# Side-chain changes in a minibinder against a bacterial coiled coil domain-containing protein

The target, a bacterial coiled coil domain-containing protein or one domain of it, has the sequence: MSMKEAYEQKLQAQLDEWNAEIDKLKAKANGADADRKIEYEKKIDELQSMQETASKKLNELKDASDDAWKDLKAGIESAWDSMDSALKSATSRFK

The starting design, a 67-residue minibinder, has the sequence: SDPEAEAASEILDNLRLFIDVIIKALSNPELSLREAGEYIERVAEELKREIEEILERLRERRRRAAQ

In silico complex, binder last:
Amino acid sequence: MSMKEAYEQKLQAQLDEWNAEIDKLKAKANGADADRKIEYEKKIDELQSMQETASKKLNELKDASDDAWKDLKAGIESAWDSMDSALKSATSRFK
Amino acid sequence: SDPEAEAASEILDNLRLFIDVIIKALSNPELSLREAGEYIERVAEELKREIEEILERLRERRRRAAQ
């Protein structure tokens, strides 16, 4: 039960929440033609693969010093908050 | 074209770019973890502005379609 393990669990929860918001964007982006739908599905598949890669990279850092981790954590949390705010604003404004 | 679908696609592109930035910053041996965090934060702020611009273009297209 390390501080790094607790933060990894928080990031996983945020990624799971983003999957729900991505599903809402998929519904809004579900256009009239099949070519756009296929392109959209490819983007989502790639995004999921990239999420897995990012999670792996973060897990590789769990042996970093507590001070170094704290600095990284602060930057990532701020970035995530900004992107989460923008994503939620976008999904709410599509109506 | 469907302006909502176009905007959602562009927003998905921004999310992909954000995650790519995280991966690249964490993979860059020239960056300390502090520098990686600061870089990720700066790029996230830029991507937030991009999403806000996408939404403004969507609003403008809706206004023109309504006239």
């Amino acid at each position: 039960m390390s501080m790094k393990e607790a933060y990894e669990q928080k990031l996983q929860a945020q990624l799971d929440e983003w999957n729900a918001e991505i599903d809402k964007l998929k519904a809004k982006a579900n256009g009239a033609d099949a070519d756009r739908k296929i392109e959209y599905e490819k983007k989502i598949d790639e995004l999921q693969s990239m999420q897995e890669t990012a999670s792996k990279k973060l897990n590789e850092l769990k042996d970093a010093s507590d001070d170094a981790w704290k600095d990284l954590k602060a930057g990532i949390e701020s970035a995530w908050d900004s992107m989460d705010s923008a994503l939620k604003s976008a999904t709410s404004r599509f109506k | 074209s469907d302006p909502e679908a176009e905007a959602a696609s562009e927003i998905l592109d921004n999310l992909r770019l954000f995650i790519d930035v995280i991966i690249k910053a964490l993979s860059n041996p020239e960056l300390s973890l502090r520098e990686a965090g600061e870089y990720i934060e700066r790029v996230a702020e830029e991507l937030k502005r991009e999403i806000e611009e996408i939404l403004e273009r969507l609003r403008e297209r809706r206004r023109r379609a309504a006239q």

The site is an extended, mostly helical surface. The binder's first helix lies along hydrophobic target residues including W18, I22, L47 and M50, beside the charged K43 and E46. Its second helix follows the target from L61 to F94. All structures and binding outcomes described here are computed, and none is measured.

## L15A and F18V

Compared with the starting design, L15A with F18V is predicted to bind more weakly. In the first helix, binder L15 contacts target W18, I22, L47 and L87, while binder F18 meets target W18, A79, W80 and M83. The variant cannot be placed reliably on the target. Both mutations shrink side chains and probably underfill this hydrophobic patch.

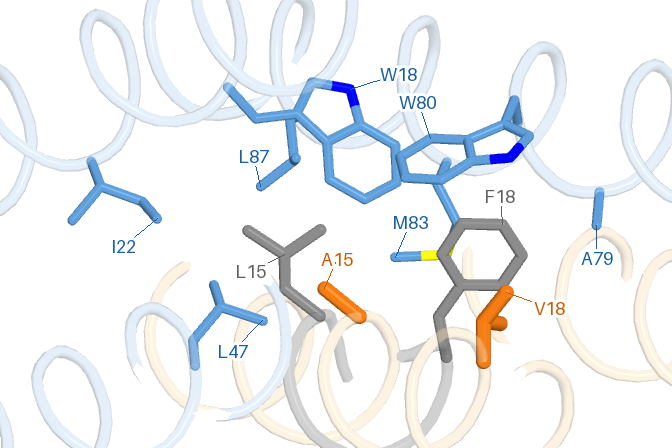
L15A and F18V, with old side chains in gray, new ones in orange, and target residues including W18, I22 and W80 in blue. The close-ups each come from a single predicted structure, whose polar contacts are dashed; a bond that most other predictions lack is treated as absent in the text.

## F18W and I23L

Set against the starting design, the variant with F18W and I23L has inferior predicted binding. Binder I23 originally rests against target M50, T53 and A54. Leucine moves its branch point, while tryptophan enlarges the ring at binder position 18. Either could disturb the fit, and no dependable model of the complex emerges to distinguish them.

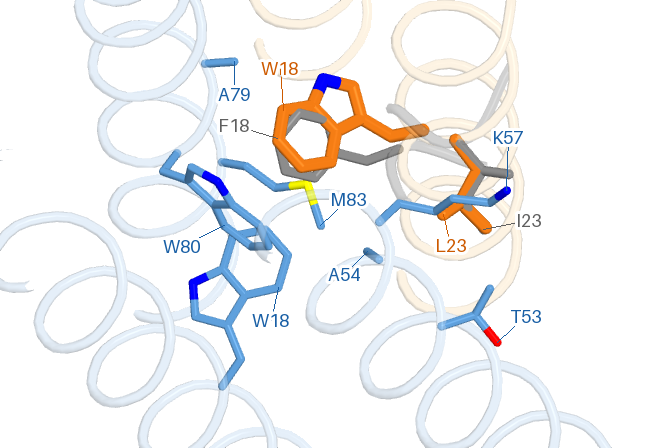
F18W and I23L with target residues including W18, T53, A54 and W80.

## I11L

The I11L variant loses predicted affinity. Binder I11, in the first helix, only grazes target L25, L87, A90 and F94, and the placement of the leucine is uncertain. Such light contacts do not explain the loss.

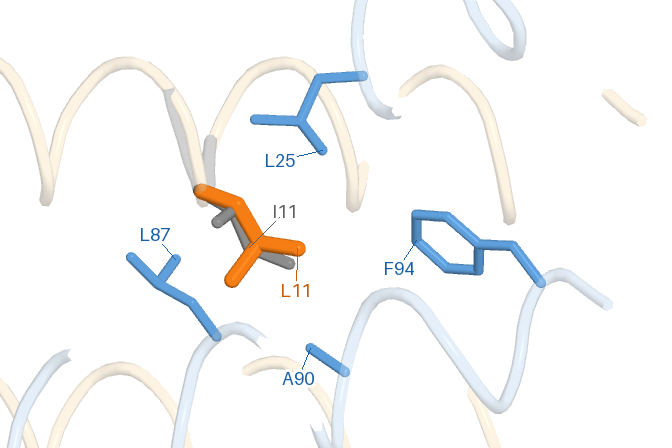
I11L with target L25, L87, A90 and F94.

## L33E and L58E

With L33E and L58E, the complex is expected to form less readily. Toward opposite ends of the second helix, binder L33 contacts target L61, A68 and L72, and binder L58 contacts target F94. The new contacts are unresolved. Burying a carboxylate against either nonpolar patch is probably costly, though the two effects cannot be separated.

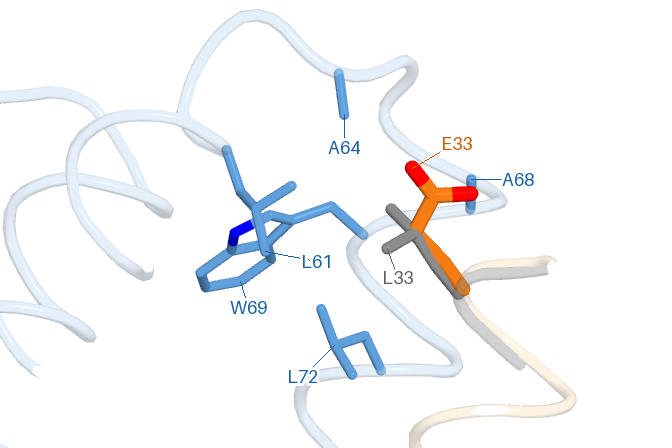
L33E with target L61, A64, A68, W69 and L72.

## D13Y and L55Q

The computed effect of D13Y with L55Q is to destabilize binding. Binder D13, in the first helix, forms a salt bridge with target K43, and binder L55, in the second, lies against target A90 and F94. No reliable bound arrangement is obtained. The lost charge, the added polar amide or both could be responsible.

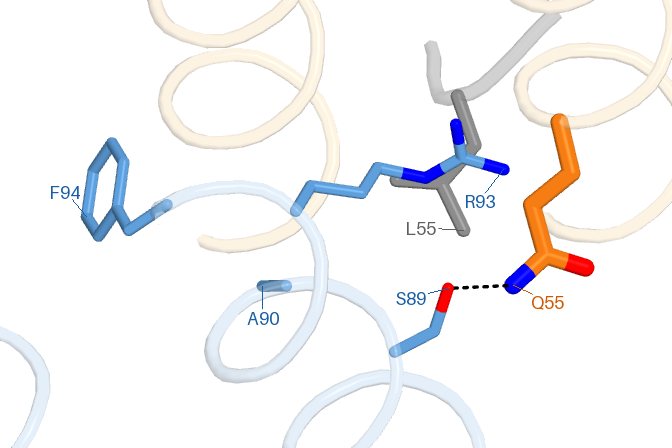
L55Q with target S89, A90, R93 and F94.

## F18V

F18V alone gives weaker predicted binding than the starting design. The variant has no trustworthy placement, but valine probably cannot span target W18, A79, W80 and M83 as the phenyl ring does. This mutation is therefore unfavorable even without L15A.

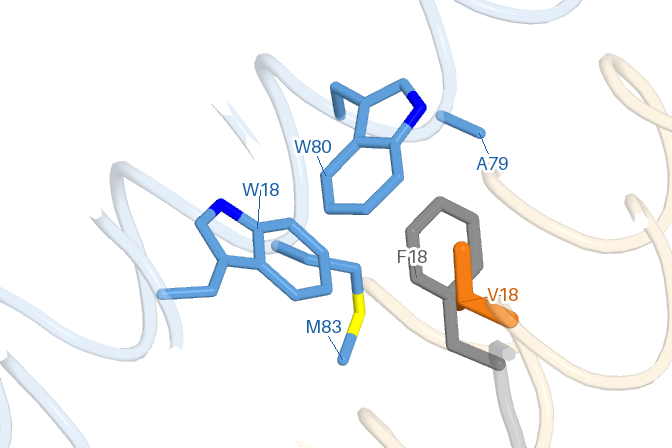
F18V with target W18, A79, W80 and M83.

## R16K

Set against the starting design, R16K shows superior predicted binding. Binder R16, in the first helix, contacts target K43, L47 and M50 and forms a salt bridge with target E46, but its positive charge lies close to that of K43. Lysine keeps these contacts and the bridge, settles against E46, and avoids the close approach of like charges. Reduced repulsion plausibly explains the gain, and R16K is carried forward.

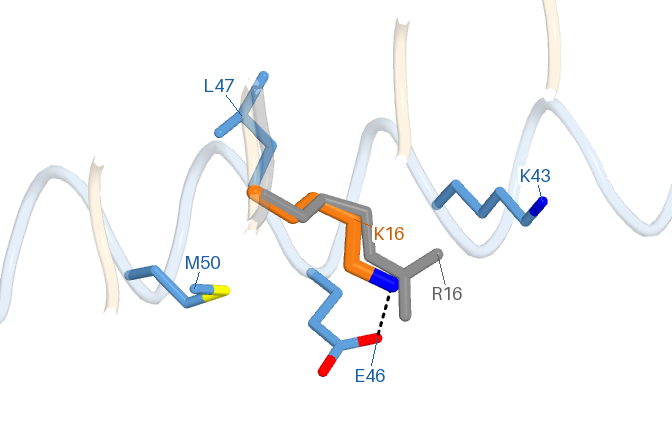
R16K with target K43, E46, L47 and M50.

## I40L

Adding I40L to the R16K design causes a large loss of predicted affinity. Binder I40, in the second helix, makes only glancing contact with target I76 and A79, and the variant's binding mode is uncertain. The contacts do not account for so large an effect, which might instead involve packing between the binder's own helices.

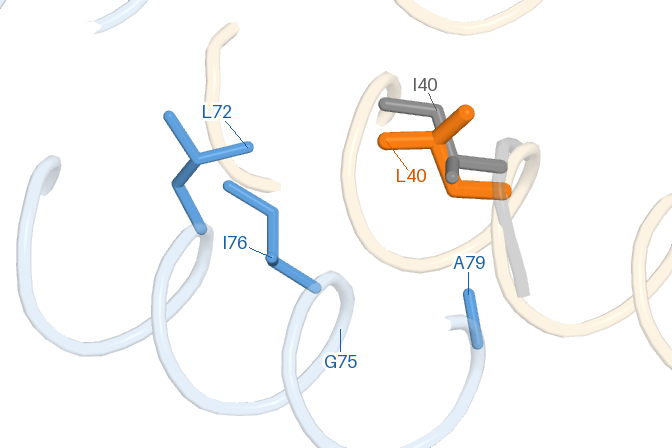
I40L with target L72, G75, I76 and A79.

## L15A

If the best design so far takes L15A, its complex is expected to form far less readily. Here binder L15 sits against target W18, I22 and L87. Although the alanine variant cannot be positioned with confidence, a methyl group would probably leave a cavity among these residues. Shortening L15 is thus costly even with binder F18 intact.

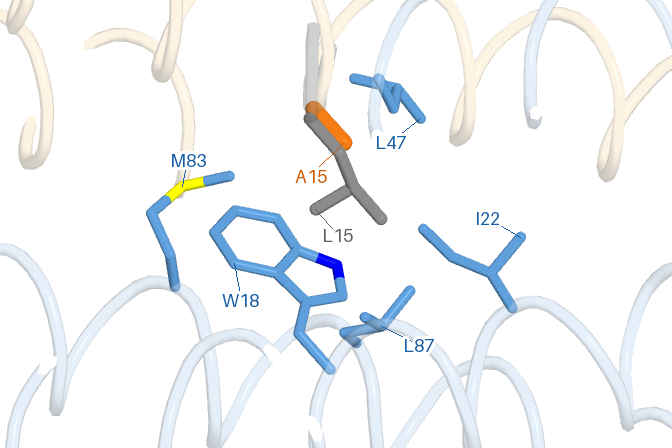
L15A with target W18, I22, L47, M83 and L87.

## L33W

L33W is predicted to be strongly destabilizing for binding. Binder L33 fits against target L61, A68 and L72, whereas no credible arrangement is found with tryptophan. Since the replacement is still hydrophobic, the result suggests that this patch also selects for size and shape.

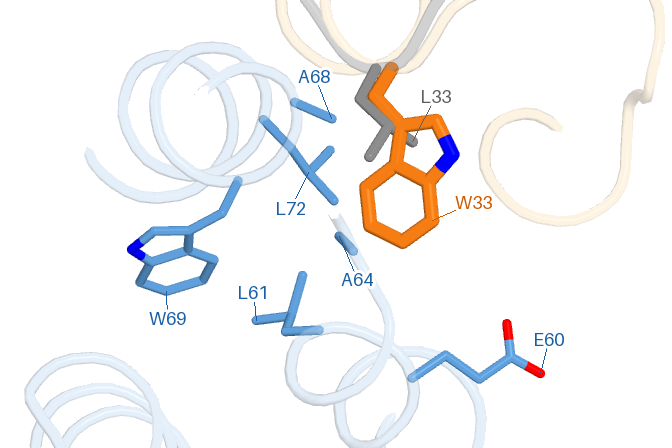
L33W with target residues including L61, A68, W69 and L72.

## A8I

Relative to the best design so far, A8I gives far stronger predicted binding. Binder A8, early in the first helix, contacts target L25 and F94. Isoleucine retains both and also reaches target A29 and Y40, apparently filling hydrophobic space that alanine leaves open.

Nearby, the backbone of binder A5 gains a hydrogen bond to target Y40, and binder S9 gains one to target E39, while binder D13 loses its packing against target K43. Some of the benefit may therefore come from a local adjustment of the helix. A8I is carried forward with R16K.

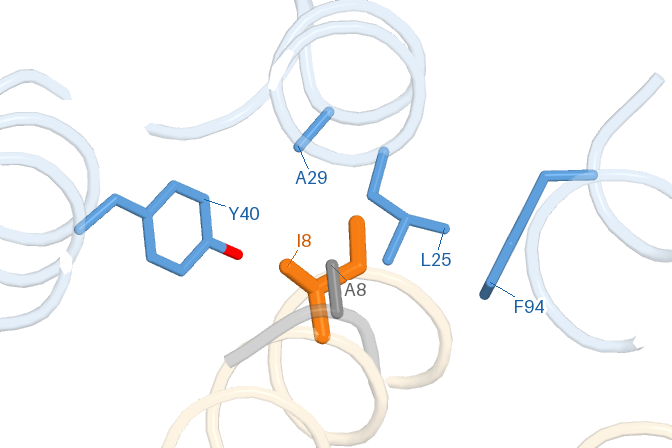
A8I with target L25, A29, Y40 and F94.

## F18L and L26M

Set against the best design so far, the variant with F18L and L26M has far inferior predicted binding. Binder L26, late in the first helix, contacts target K57, L58 and L72. Methionine is more flexible, and F18L removes the aromatic ring beside target W18 and W80. Either could loosen the fit, but the variant yields no reliable structure of the complex, and neither mutation is tested alone.

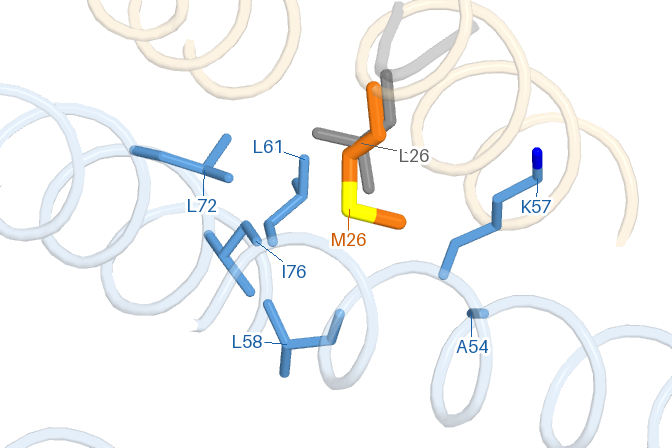
L26M with target residues including K57, L58 and L72.

## L26F

The L26F variant suffers a large drop in predicted affinity. Its contacts cannot be assigned with confidence, but a rigid ring may be too bulky for the space leucine occupies among target K57, L58 and L72. Here the loss can be attributed to binder position 26 alone.

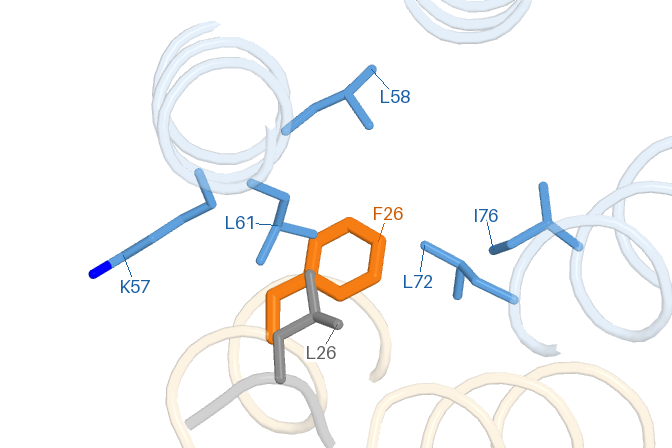
L26F with target K57, L58, L61, L72 and I76.

## G37W

With G37W, the complex is expected to form far less readily. Binder G37, in the second helix, just brushes target L72 and G75, and the variant has no well-defined placement. Sparse contact at a glycine need not mean free space, since the helices may pass too closely to admit an indole ring.

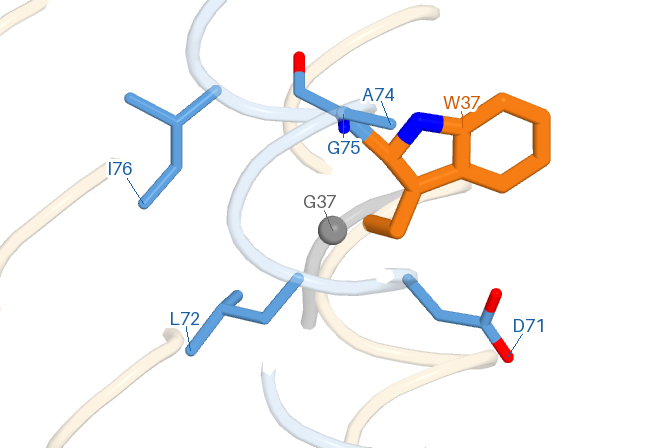
G37W with target D71, L72, A74, G75 and I76.

## D20W and R59D

The computed effect of D20W with R59D is to stabilize binding. In the first helix, binder position 20 contacts target M50 both before and after, but tryptophan offers methionine a broader nonpolar face. In the second helix, binder R59 lies near the like charge of target R93, and aspartate replaces that pairing with a salt bridge. Both changes are chemically plausible contributors, although neither is isolated. Both are carried forward.

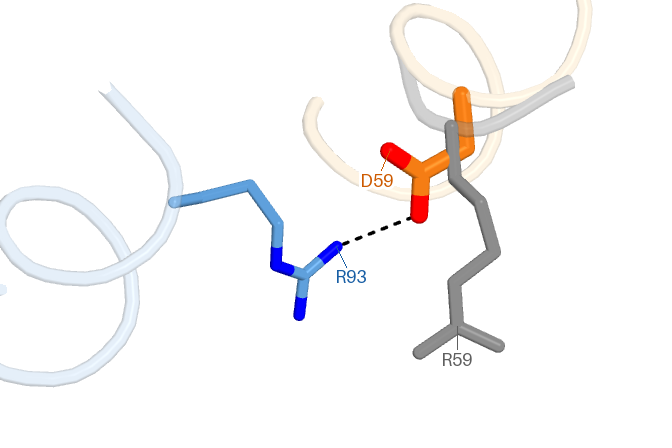
R59D with target R93.

## L55F

Compared with the best design so far, L55F gives far weaker predicted binding. Binder L55 now contacts target S89, A90 and R93. Phenylalanine keeps A90 and R93 but exchanges S89 for F94. This shift alone does not explain the large loss, though the bulkier ring may alter how the second helix sits.

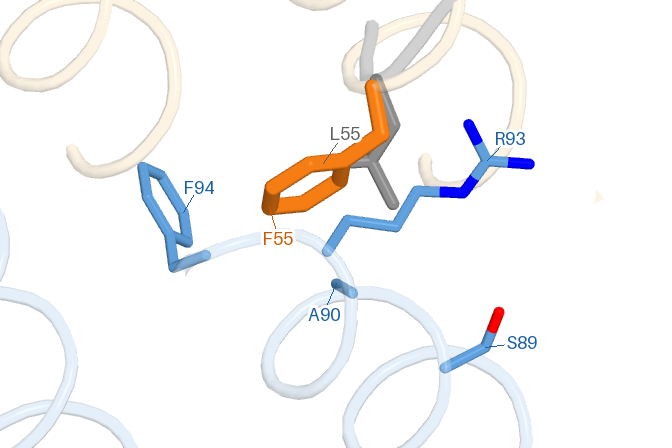
L55F with target S89, A90, R93 and F94.

## The design with A8I, R16K, D20W and R59D

The best design overall, predicted to bind far more strongly than the start, has the sequence: SDPEAEAISEILDNLKLFIWVIIKALSNPELSLREAGEYIERVAEELKREIEEILERLDERRRRAAQ

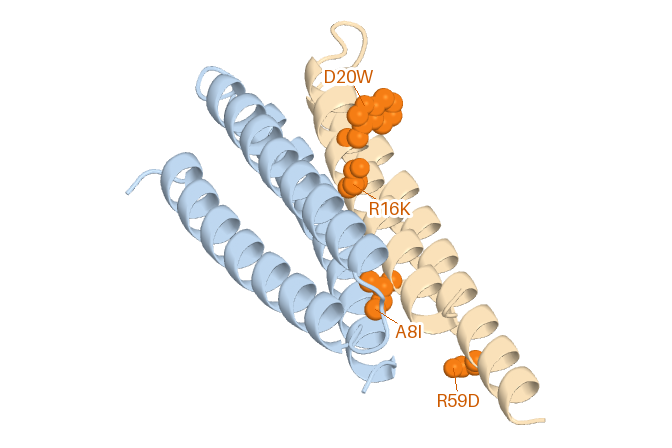
The final complex, with the target in pale blue, the binder in pale orange, and side chains that differ from the start as orange spheres.

The predictions favor a binder with a closely fitted hydrophobic face. On the first helix, this means isoleucine at position 8 to reach target A29 and Y40, leucine at 15 and phenylalanine at 18 around target W18, and leucine at 26 beside target L72. On the second, it means leucine at 33 and 55. Isoleucine is preferred to leucine at binder positions 11 and 40, and glycine to tryptophan at 37.

Around that face, the predictions favor complementary charge: lysine at binder position 16 toward target E46, and aspartate at 59 toward target R93, the latter supported only together with tryptophan at 20 against target M50. They disfavor shortening binder L15 or F18 and placing aromatic bulk at 26, 33, 37 or 55. Less certainly, because the evidence comes from paired mutations, they also disfavor polar replacements for the leucines that meet the target's nonpolar surface.